Biochemist: An arginine in a target loop sits between a glutamate and a tyrosine of the binder. The target is phosphoribosyl-dephospho-CoA transferase from Betaproteobacteria, possibly just one domain of it: MSCVGPGLARPHDLLWLDPAAVPSAPHGAERPIWPHWRNAAWPVVVRRDHCSPYIPVGLRGATRSQRYAAWTLPGHILNIVTPETLARTRAWLTHPQHALPSMRALRSLADDLDRCGLPWGPTGSTGFCLATKTSLLRHDSDLDLRIRASSPLTRDEVEYLGHLADRVACRLDIQIETGSGGFALNEWRARRGQVLLKTNHGPILTADPWADPWAETHARTVEPAS

The starting minibinder has 84 residues: DIDFEDFDEKEFEKLLKKLKNFRKDLDSEDEEELEKFFKKLKKKYKKFKDNPDDEEDFENNIYEMVLEVKAFIYRLDPFFDDFD

In silico complex, binder last:
């Protein structure tokens, strides 16, 4: 019907919601409201958390301080744009800010990123602005990319991606998505024993971000606060 | 990112200051957790500083502490993944 399956919304996906929908309250004690600065025409971003059947989302406003963590339901989703869709359609080519360093980096890297053979796409502020066709990027904005690697990256893949980052003037932040969570490529490149894997169940430090974080071999992974 | 060539006690204290500034928005339970985390970090740094036999071990321990700081901030800030 109008329902989108909960397994289709993944971290960094952009979701346009029914304007009449209110925020969900998975814990039931209080009913949250949308913040007054919310633009209902703008999508929300899928974040990492868990409370089935709710989808964890974050709202972005026009400024960095306008951020709000919320929850929604699959039945409220009207449209989904993924980082991969932005990459496939080359959304930067027609964007009003196409001349900014981050957008030029996308233009120069896209074919080589495709040749890596791993699904990829822009995220963060760049992904948001591409999907909304808004002009919120600054000249010094970073370029955030997400790359899906369901199997451990090979040495050649890591070296290739590192060379791409060296070719562009803007700061390029690459996150690797393993299916269990995301981690920074630069942490893996440093290879000092561990990376921070950001999962739907919180952050963990792990030597193997592709291993099941909750299997017996990873029992009681270290949390910084405990 | 940490520059290990010039990393010293000053850079460690800068990291602790970033955590203290984050504390301004915490409730009392989270503030207690932050204080426990500060104690843990300081003990860890002192332990490594008192046993500085290997440059690689020093850099690895500092790297691990940076990851612990990032993990702590991420746990308390659901938008941390969106900050660079």
């Amino acid at each position: 019907m109008s329902c989108v399956g909960p397994g289709l919304a993944r971290p960094h996906d952009l979701l346009w919601l029914d304007p009449a929908a209110v925020p969900s309250a998975p814990h039931g004690a209080e009913r949250p409201i949308w913040p007054h600065w919310r633009n209902a025409a703008w999508p929300v971003v899928v974040r990492r958390d868990h409370c089935s059947p709710y989808i964890p989302v974050g709202l972005r406003g026009a400024t960095r301080s306008q951020r709000y963590a919320a929850w929604t339901l699959p039945g409220h989703i009207l449209n989904i744009v993924t980082p991969e869709t932005l990459a496939r359609t080359r959304a930067w080519l027609t964007h009003p800010q196409h001349a900014l360093p981050s957008m030029r980096a996308l233009r120069s890297l896209a074919d080589d990123l495709d040749r890596c053979g791993l699904p990829w796409g822009p995220t963060g502020s760049t992904g948001f602005c591409l999907a909304t066709k808004t002009s919120l990027l600054r000249h010094d904005s970073d370029l955030d990319l997400r790359i899906r690697a369901s199997s451990p990256l090979t040495r050649d893949e890591v070296e290739y991606l590192g060379h791409l980052a060296d070719r562009v003037a803007c700061r390029l932040d690459i996150q690797i998505e393993t299916g269990s969570g995301g981690f920074a490529l630069n942490e893996w490149r440093a290879r000092r024993g561990q990376v921070l894997l950001k999962t739907n169940h919180g952050p963990i430090l792990t030597a193997d971000p592709w291993a099941d974080p909750w299997a017996e071999t990873h029992a009681r992974t270290v949390e910084p606060a405990s | 990112d940490i520059d290990f060539e010039d990393f010293d006690e000053k850079e460690f204290e800068k990291l602790l200051k970033k955590l203290k500034n984050f504390r301004k928005d915490l409730d009392s339970e989270d503030e207690e957790e932050l204080e426990k985390f500060f104690k843990k970090l300081k003990k860890k740094y002192k332990k490594f500083k008192d046993n500085p036999d290997d440059e690689e071990d020093f850099e690895n321990n500092i790297y691990e502490m940076v990851l612990e700081v990032k993990a702590f901030i991420y746990r308390l800030d659901p938008f941390f993944d969106d900050f660079d």

How do they meet?

Structural biologist: That arginine, Arg192, pairs with the binder's Glu59 and lies against its Tyr63. Further along binder helix 3, Leu67, Lys70, Ala71, Tyr74 and Arg75 cover a surface from target Glu187 to Pro203, and the tail adds Phe79 and Asp81. Every structure and outcome here is computed, not measured.

Biochemist: What happens with F37V, E68M, A71Y and D84K?

Structural biologist: Predicted affinity is lower. Tyr71 keeps alanine's contact with target Pro203 and adds Leu196, but Val37 and Met68 find no steady partner, Lys84 only grazes the target, and the pose shifts. Tyrosine may be too bulky here, though no substitution is isolated.

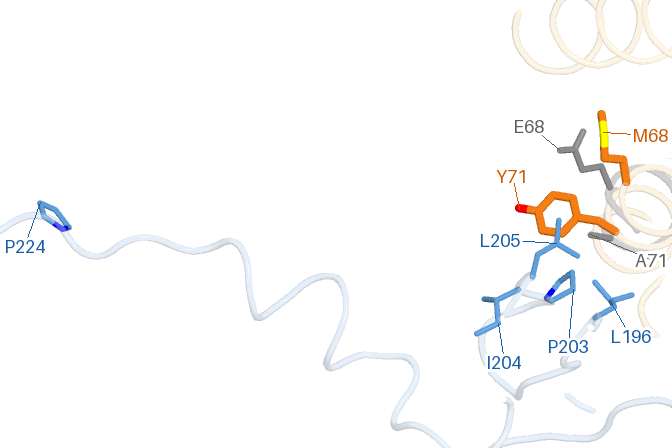
A71Y and E68M near target Leu196, Pro203 and Leu205, with old side chains gray, new ones orange and target residues blue. Only one of the repeated predictions is pictured each time, with dashes for its possible hydrogen bonds; a bond that most other predictions lack is treated as absent in the text.

Biochemist: And E56D with N60D, in helix 3?

Structural biologist: The pair is predicted to be neutral, so the start remains the incumbent. Asp60 turns a glancing contact with target Arg192 into a salt bridge, without evident benefit. Position 56 stays unengaged.

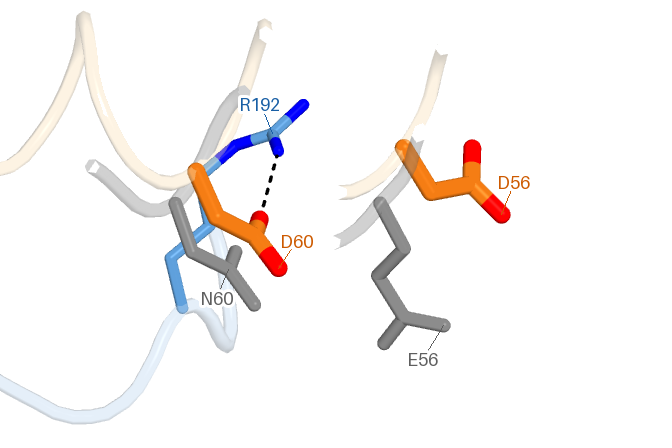
N60D and E56D with target Arg192.

Biochemist: How do E68M, R75I and F83W fare?

Structural biologist: The modelled interaction gets weaker. Ile75 rests on target Pro203 as arginine did, Met68 makes only light contacts, and Trp83 reaches target Arg60. Meanwhile, binder Phe79 loses target Ala69 and binder Asp1 approaches target Asp173, a possible repulsion.

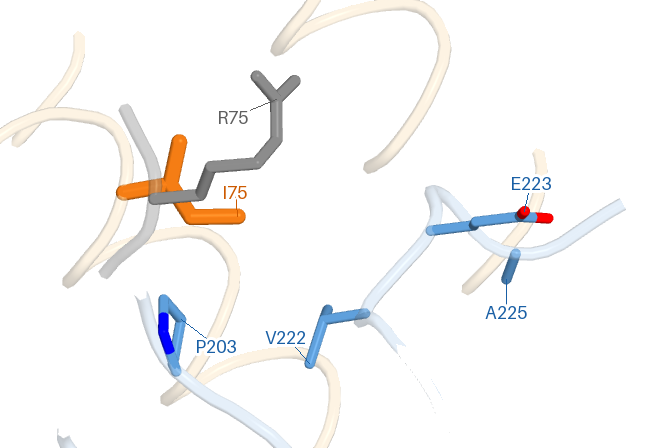
R75I near target Pro203 and Val222.

Biochemist: What about F37W, E59V, Y63G and E68F?

Structural biologist: This candidate is disfavored by the calculation. Trp37 and Phe68 gain packing, but Val59 cannot form a salt bridge with target Arg192, and the pose shifts. Gly63 loses tyrosine's packing and its hydrogen bonds to the backbone of target Glu187 and Gln194, plausibly a major cost.

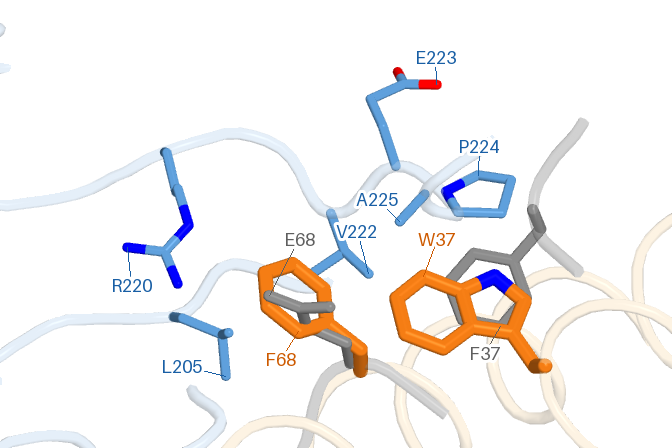
E68F and F37W near target Leu205, Val222 and Pro224.

Biochemist: Suppose helix 3 takes E59F, N60Y, L67V and A71L.

Structural biologist: Predicted affinity is far lower. The complex cannot be placed reliably, so there are no new contacts to read. Shortening Leu67, which lay on target Glu187, Gln194, Val195 and Leu205, while enlarging the other positions may spoil the helix's fit.

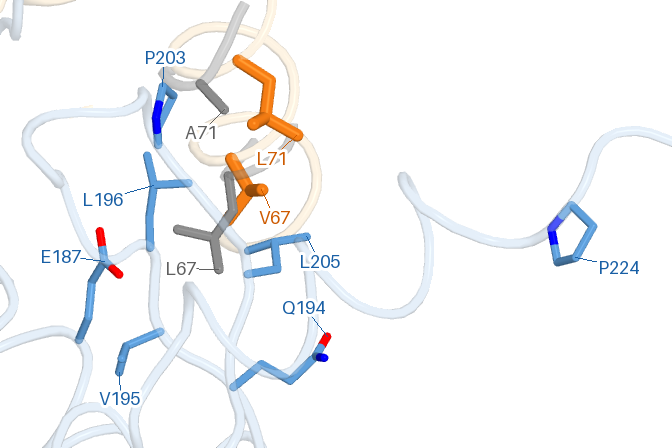
L67V and A71L near target Val195, Pro203 and Leu205.

Biochemist: What comes of D1E, F4I, F37I and P78V?

Structural biologist: They are predicted to be deleterious. These positions were marginal and remain so, with Val78 brushing target Arg47 and Ala69. The pose shifts and binder Phe83 gains packing, but the contacts leave the decline unexplained.

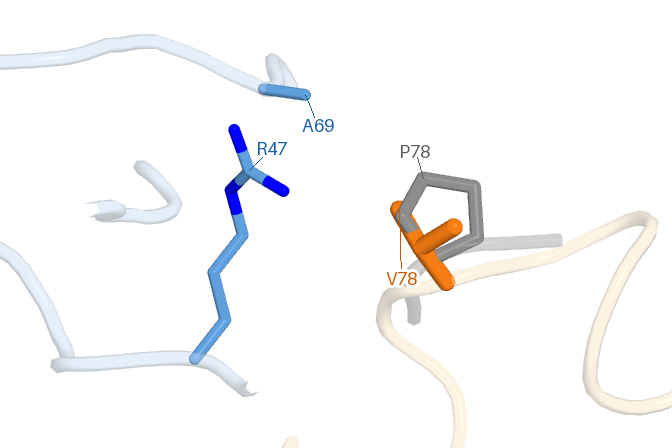
P78V beside target Arg47 and Ala69.

Biochemist: And E64I, F80A and D84H?

Structural biologist: The modelled interaction barely changes, and the incumbent stays. Ile64 settles against target Gln194, the backbone of His84 hydrogen-bonds to target Arg64, and Ala80 gives up a faint contact with target Lys198.

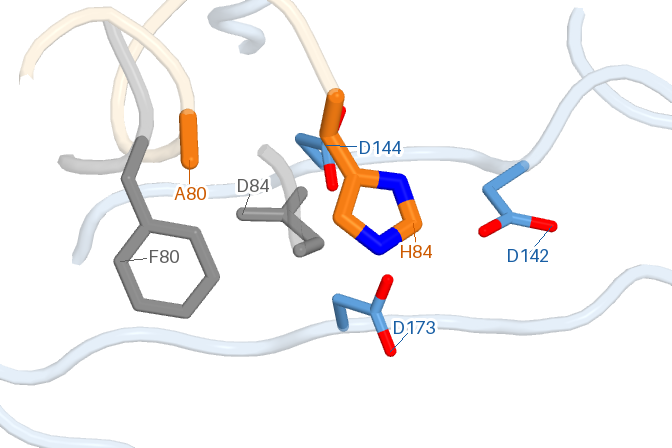
D84H and F80A near target Asp142, Asp144 and Asp173, with the old binder laid onto the new pose.

Biochemist: How does the candidate with L67I, R75V and F79T do?

Structural biologist: Its predicted affinity is lower. Phe79 spanned target Gly58, Arg67, Tyr68 and Ala69, whereas the small threonine retains only Ala69. Ile67 trades target Gln194, Val195 and Leu205 for Leu196, Val75 stays on Pro203, and the pose shifts. Both the ring and leucine's shape may matter.

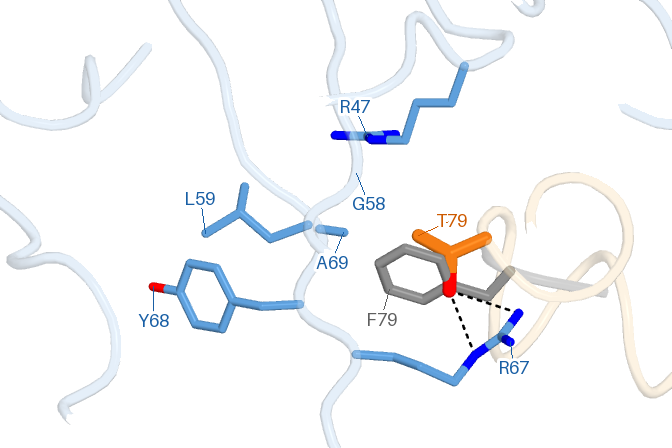
F79T near target Gly58, Arg67, Tyr68 and Ala69.

Biochemist: What do F4E and E59L do?

Structural biologist: Their predicted effect is neutral, and neither is kept. Leu59 packs against target Arg192 instead of pairing with its charge, while binder Glu4 and Glu56 form salt bridges to it. That arginine seems to accept alternative partners.

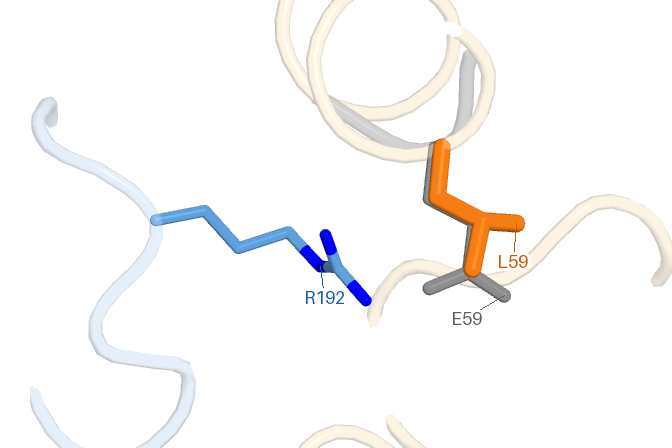
E59L beside target Arg192.

Biochemist: What about D25E, E56D, E59I and D82I?

Structural biologist: The calculation favors this candidate, which becomes the incumbent. Asp82 had no steady contact, but Ile82, in the tail, nestles against target His12, Val45 and Arg47. Binder Tyr74 gains packing and a hydrogen bond to the backbone of target Thr199. Ile59 gives up the Arg192 salt bridge, and Glu25 and Asp56 stay unengaged. The new nonpolar contact is a plausible cause, though it is not isolated.

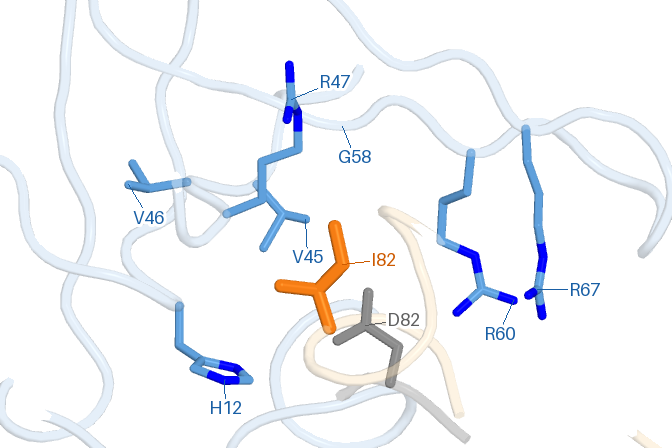
D82I near target His12, Val45 and Arg47.

Biochemist: On that incumbent, what of Y74F and F83H?

Structural biologist: Predicted affinity is about level, so neither is carried forward. Phe74 keeps the ring's packing without the bond to target Thr199, suggesting the hydroxyl is dispensable. His83 retains only target Arg67 from phenylalanine's broad patch, but new packing by binder Pro78, Phe79 and Phe80 may compensate.

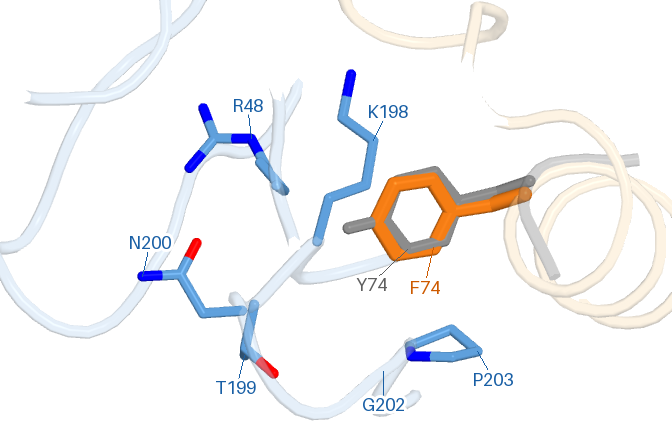
Y74F near target Arg48, Lys198, Thr199 and Pro203.

Biochemist: And Y63F, A71G, R75Y and D81T?

Structural biologist: The modelled interaction weakens. Asp81 formed salt bridges with target Arg48, Arg146 and Lys198 and a hydrogen bond with His12, while neutral Thr81 merely leans on Lys198. Losing the charge in so basic a pocket is a likely cost. Phe63 also drops its hydrogen bonds, Gly71 loosens its packing, and Tyr75 moves from target Pro203 to Pro224.

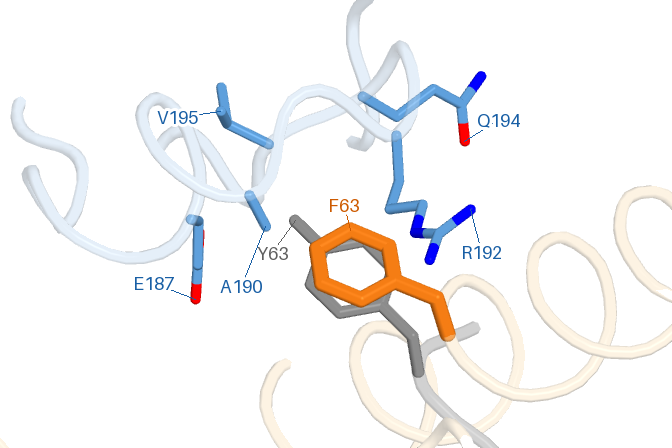
Y63F near target Glu187, Ala190, Arg192 and Gln194.

Biochemist: How about I59E, Y63E, A71I and F79V?

Structural biologist: The set is predicted to be deleterious. Neither glutamate holds a contact, so the packing of Tyr63 on target Ala190 and Arg192 disappears. Val79 loses target Tyr68, and Ile71 swaps Val222 for Leu205. Removing two aromatic rings probably contributes.

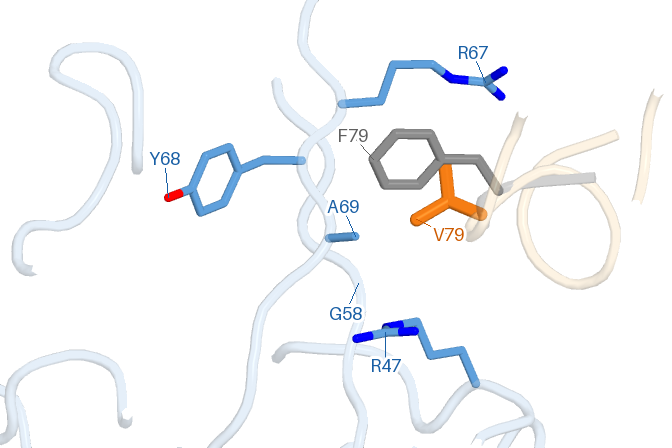
F79V near target Arg67, Tyr68 and Ala69.

Biochemist: What follows from F7W, L34H and N60D?

Structural biologist: Predicted affinity is higher, making this the incumbent. Asp60 replaces asparagine's hydrogen bond to target Arg192 with a salt bridge, and binder Ile59 now packs there. N60D was in a neutral candidate earlier, so it may count for more with Glu59 gone. Trp7 and His34 have no steady target contact, but could act through the fold.

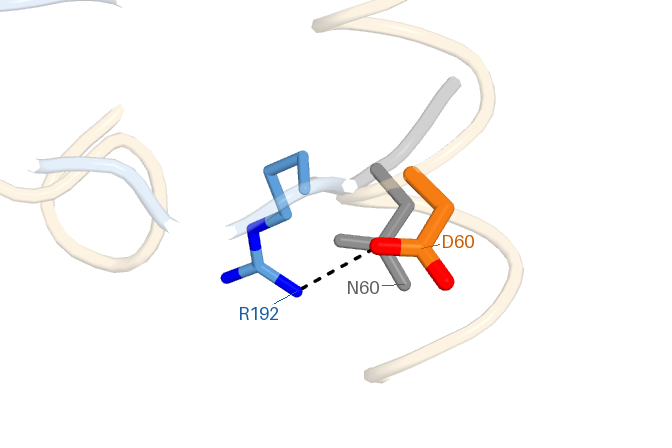
N60D beside target Arg192.

Biochemist: And F4L, E5P, K70Y and F83L?

Structural biologist: The modelled interaction gets much weaker. Tyr70 lies on target Leu196 and Pro203 but forfeits lysine's salt bridge to Glu187. Leu83 lets go of the whole target patch of Val45, Gly58, Leu59, Arg60 and Arg67, Leu4 leaves Ala190, and Pro5 stays unengaged. The pose shifts, perhaps because helix and tail lose anchors together.

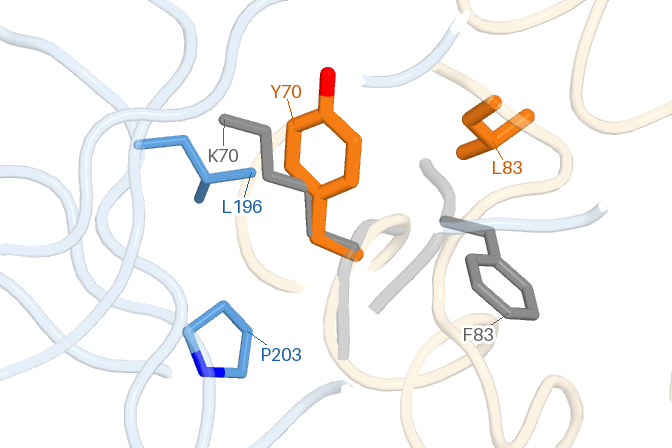
F83L and K70Y with target Leu196 and Pro203, the old binder laid onto the new pose.

Biochemist: What about E5V and R75K?

Structural biologist: They are predicted to be beneficial, and both join the incumbent. The contacts do not say why. Val5 has no steady partner, Lys75 lies on target Pro203 as arginine did, and binder Tyr63 even loses its hydrogen bonds.

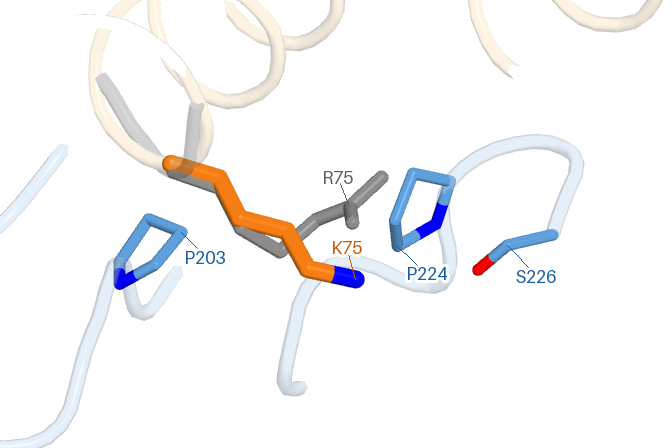
R75K near target Pro203 and Pro224.

Biochemist: How do K14R and K75I fare?

Structural biologist: The calculation disfavors them. Arg14, in helix 1, comes up against the like charge of target Arg171 where lysine had no steady contact, although binder Glu11 gains a salt bridge there. Ile75 still touches target Pro203, so either repulsion or the loss of a long, charged side chain could be responsible.

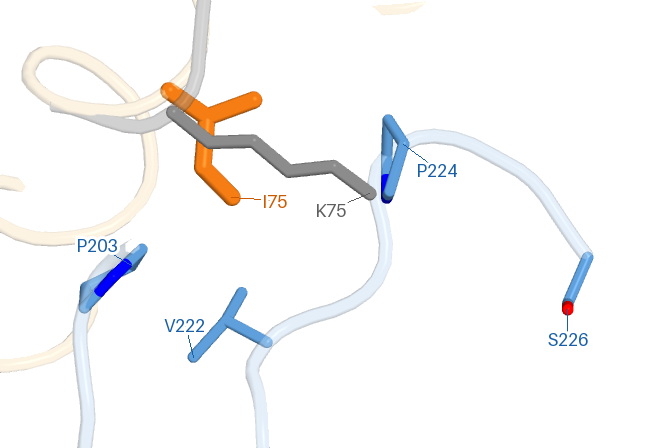
K75I near target Pro203, Val222 and Pro224.

Biochemist: Which design is best overall?

Structural biologist: The incumbent with E5V, F7W, D25E, L34H, E56D, E59I, N60D, R75K and D82I. Its predicted affinity is far higher than the start's, and its interface is modelled with confidence.

Its sequence is: DIDFVDWDEKEFEKLLKKLKNFRKELDSEDEEEHEKFFKKLKKKYKKFKDNPDDEDDFIDNIYEMVLEVKAFIYKLDPFFDIFD

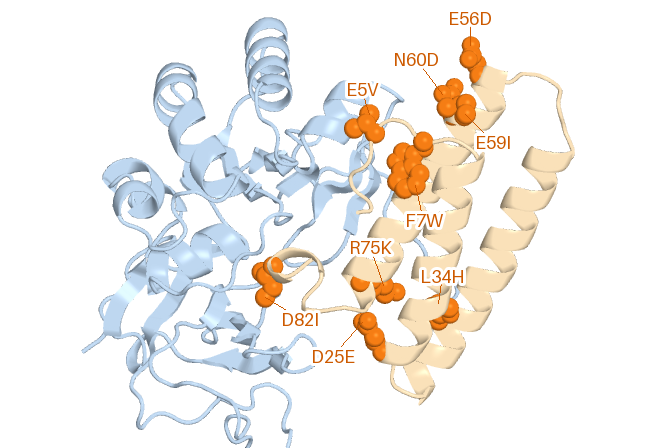
The final complex, with the target pale blue, the binder pale orange and side chains that differ from the start as orange spheres.

Biochemist: So what does this target want from a binder?

Structural biologist: The predictions favor a close-fitting helix followed by a tail that mixes nonpolar and acidic side chains. On the helix, that means an acid at 60 for target Arg192, a ring at 63, leucine at 67, lysine at 70 for target Glu187, and alanine at 71, a ring at 74 and lysine at 75 around target Pro203. In the tail, they favor phenylalanine at 79 and 83, aspartate at 81 for the basic pocket, and isoleucine at 82 against target Val45.

Candidates that enlarge Ala71, remove the ring at 63 or 79, neutralize 70 or 81, or put an uncharged residue at 75 are all disfavored, and like charges near target Arg171 or Asp173 deserve caution. Because substitutions always come in groups, each preference is an inference.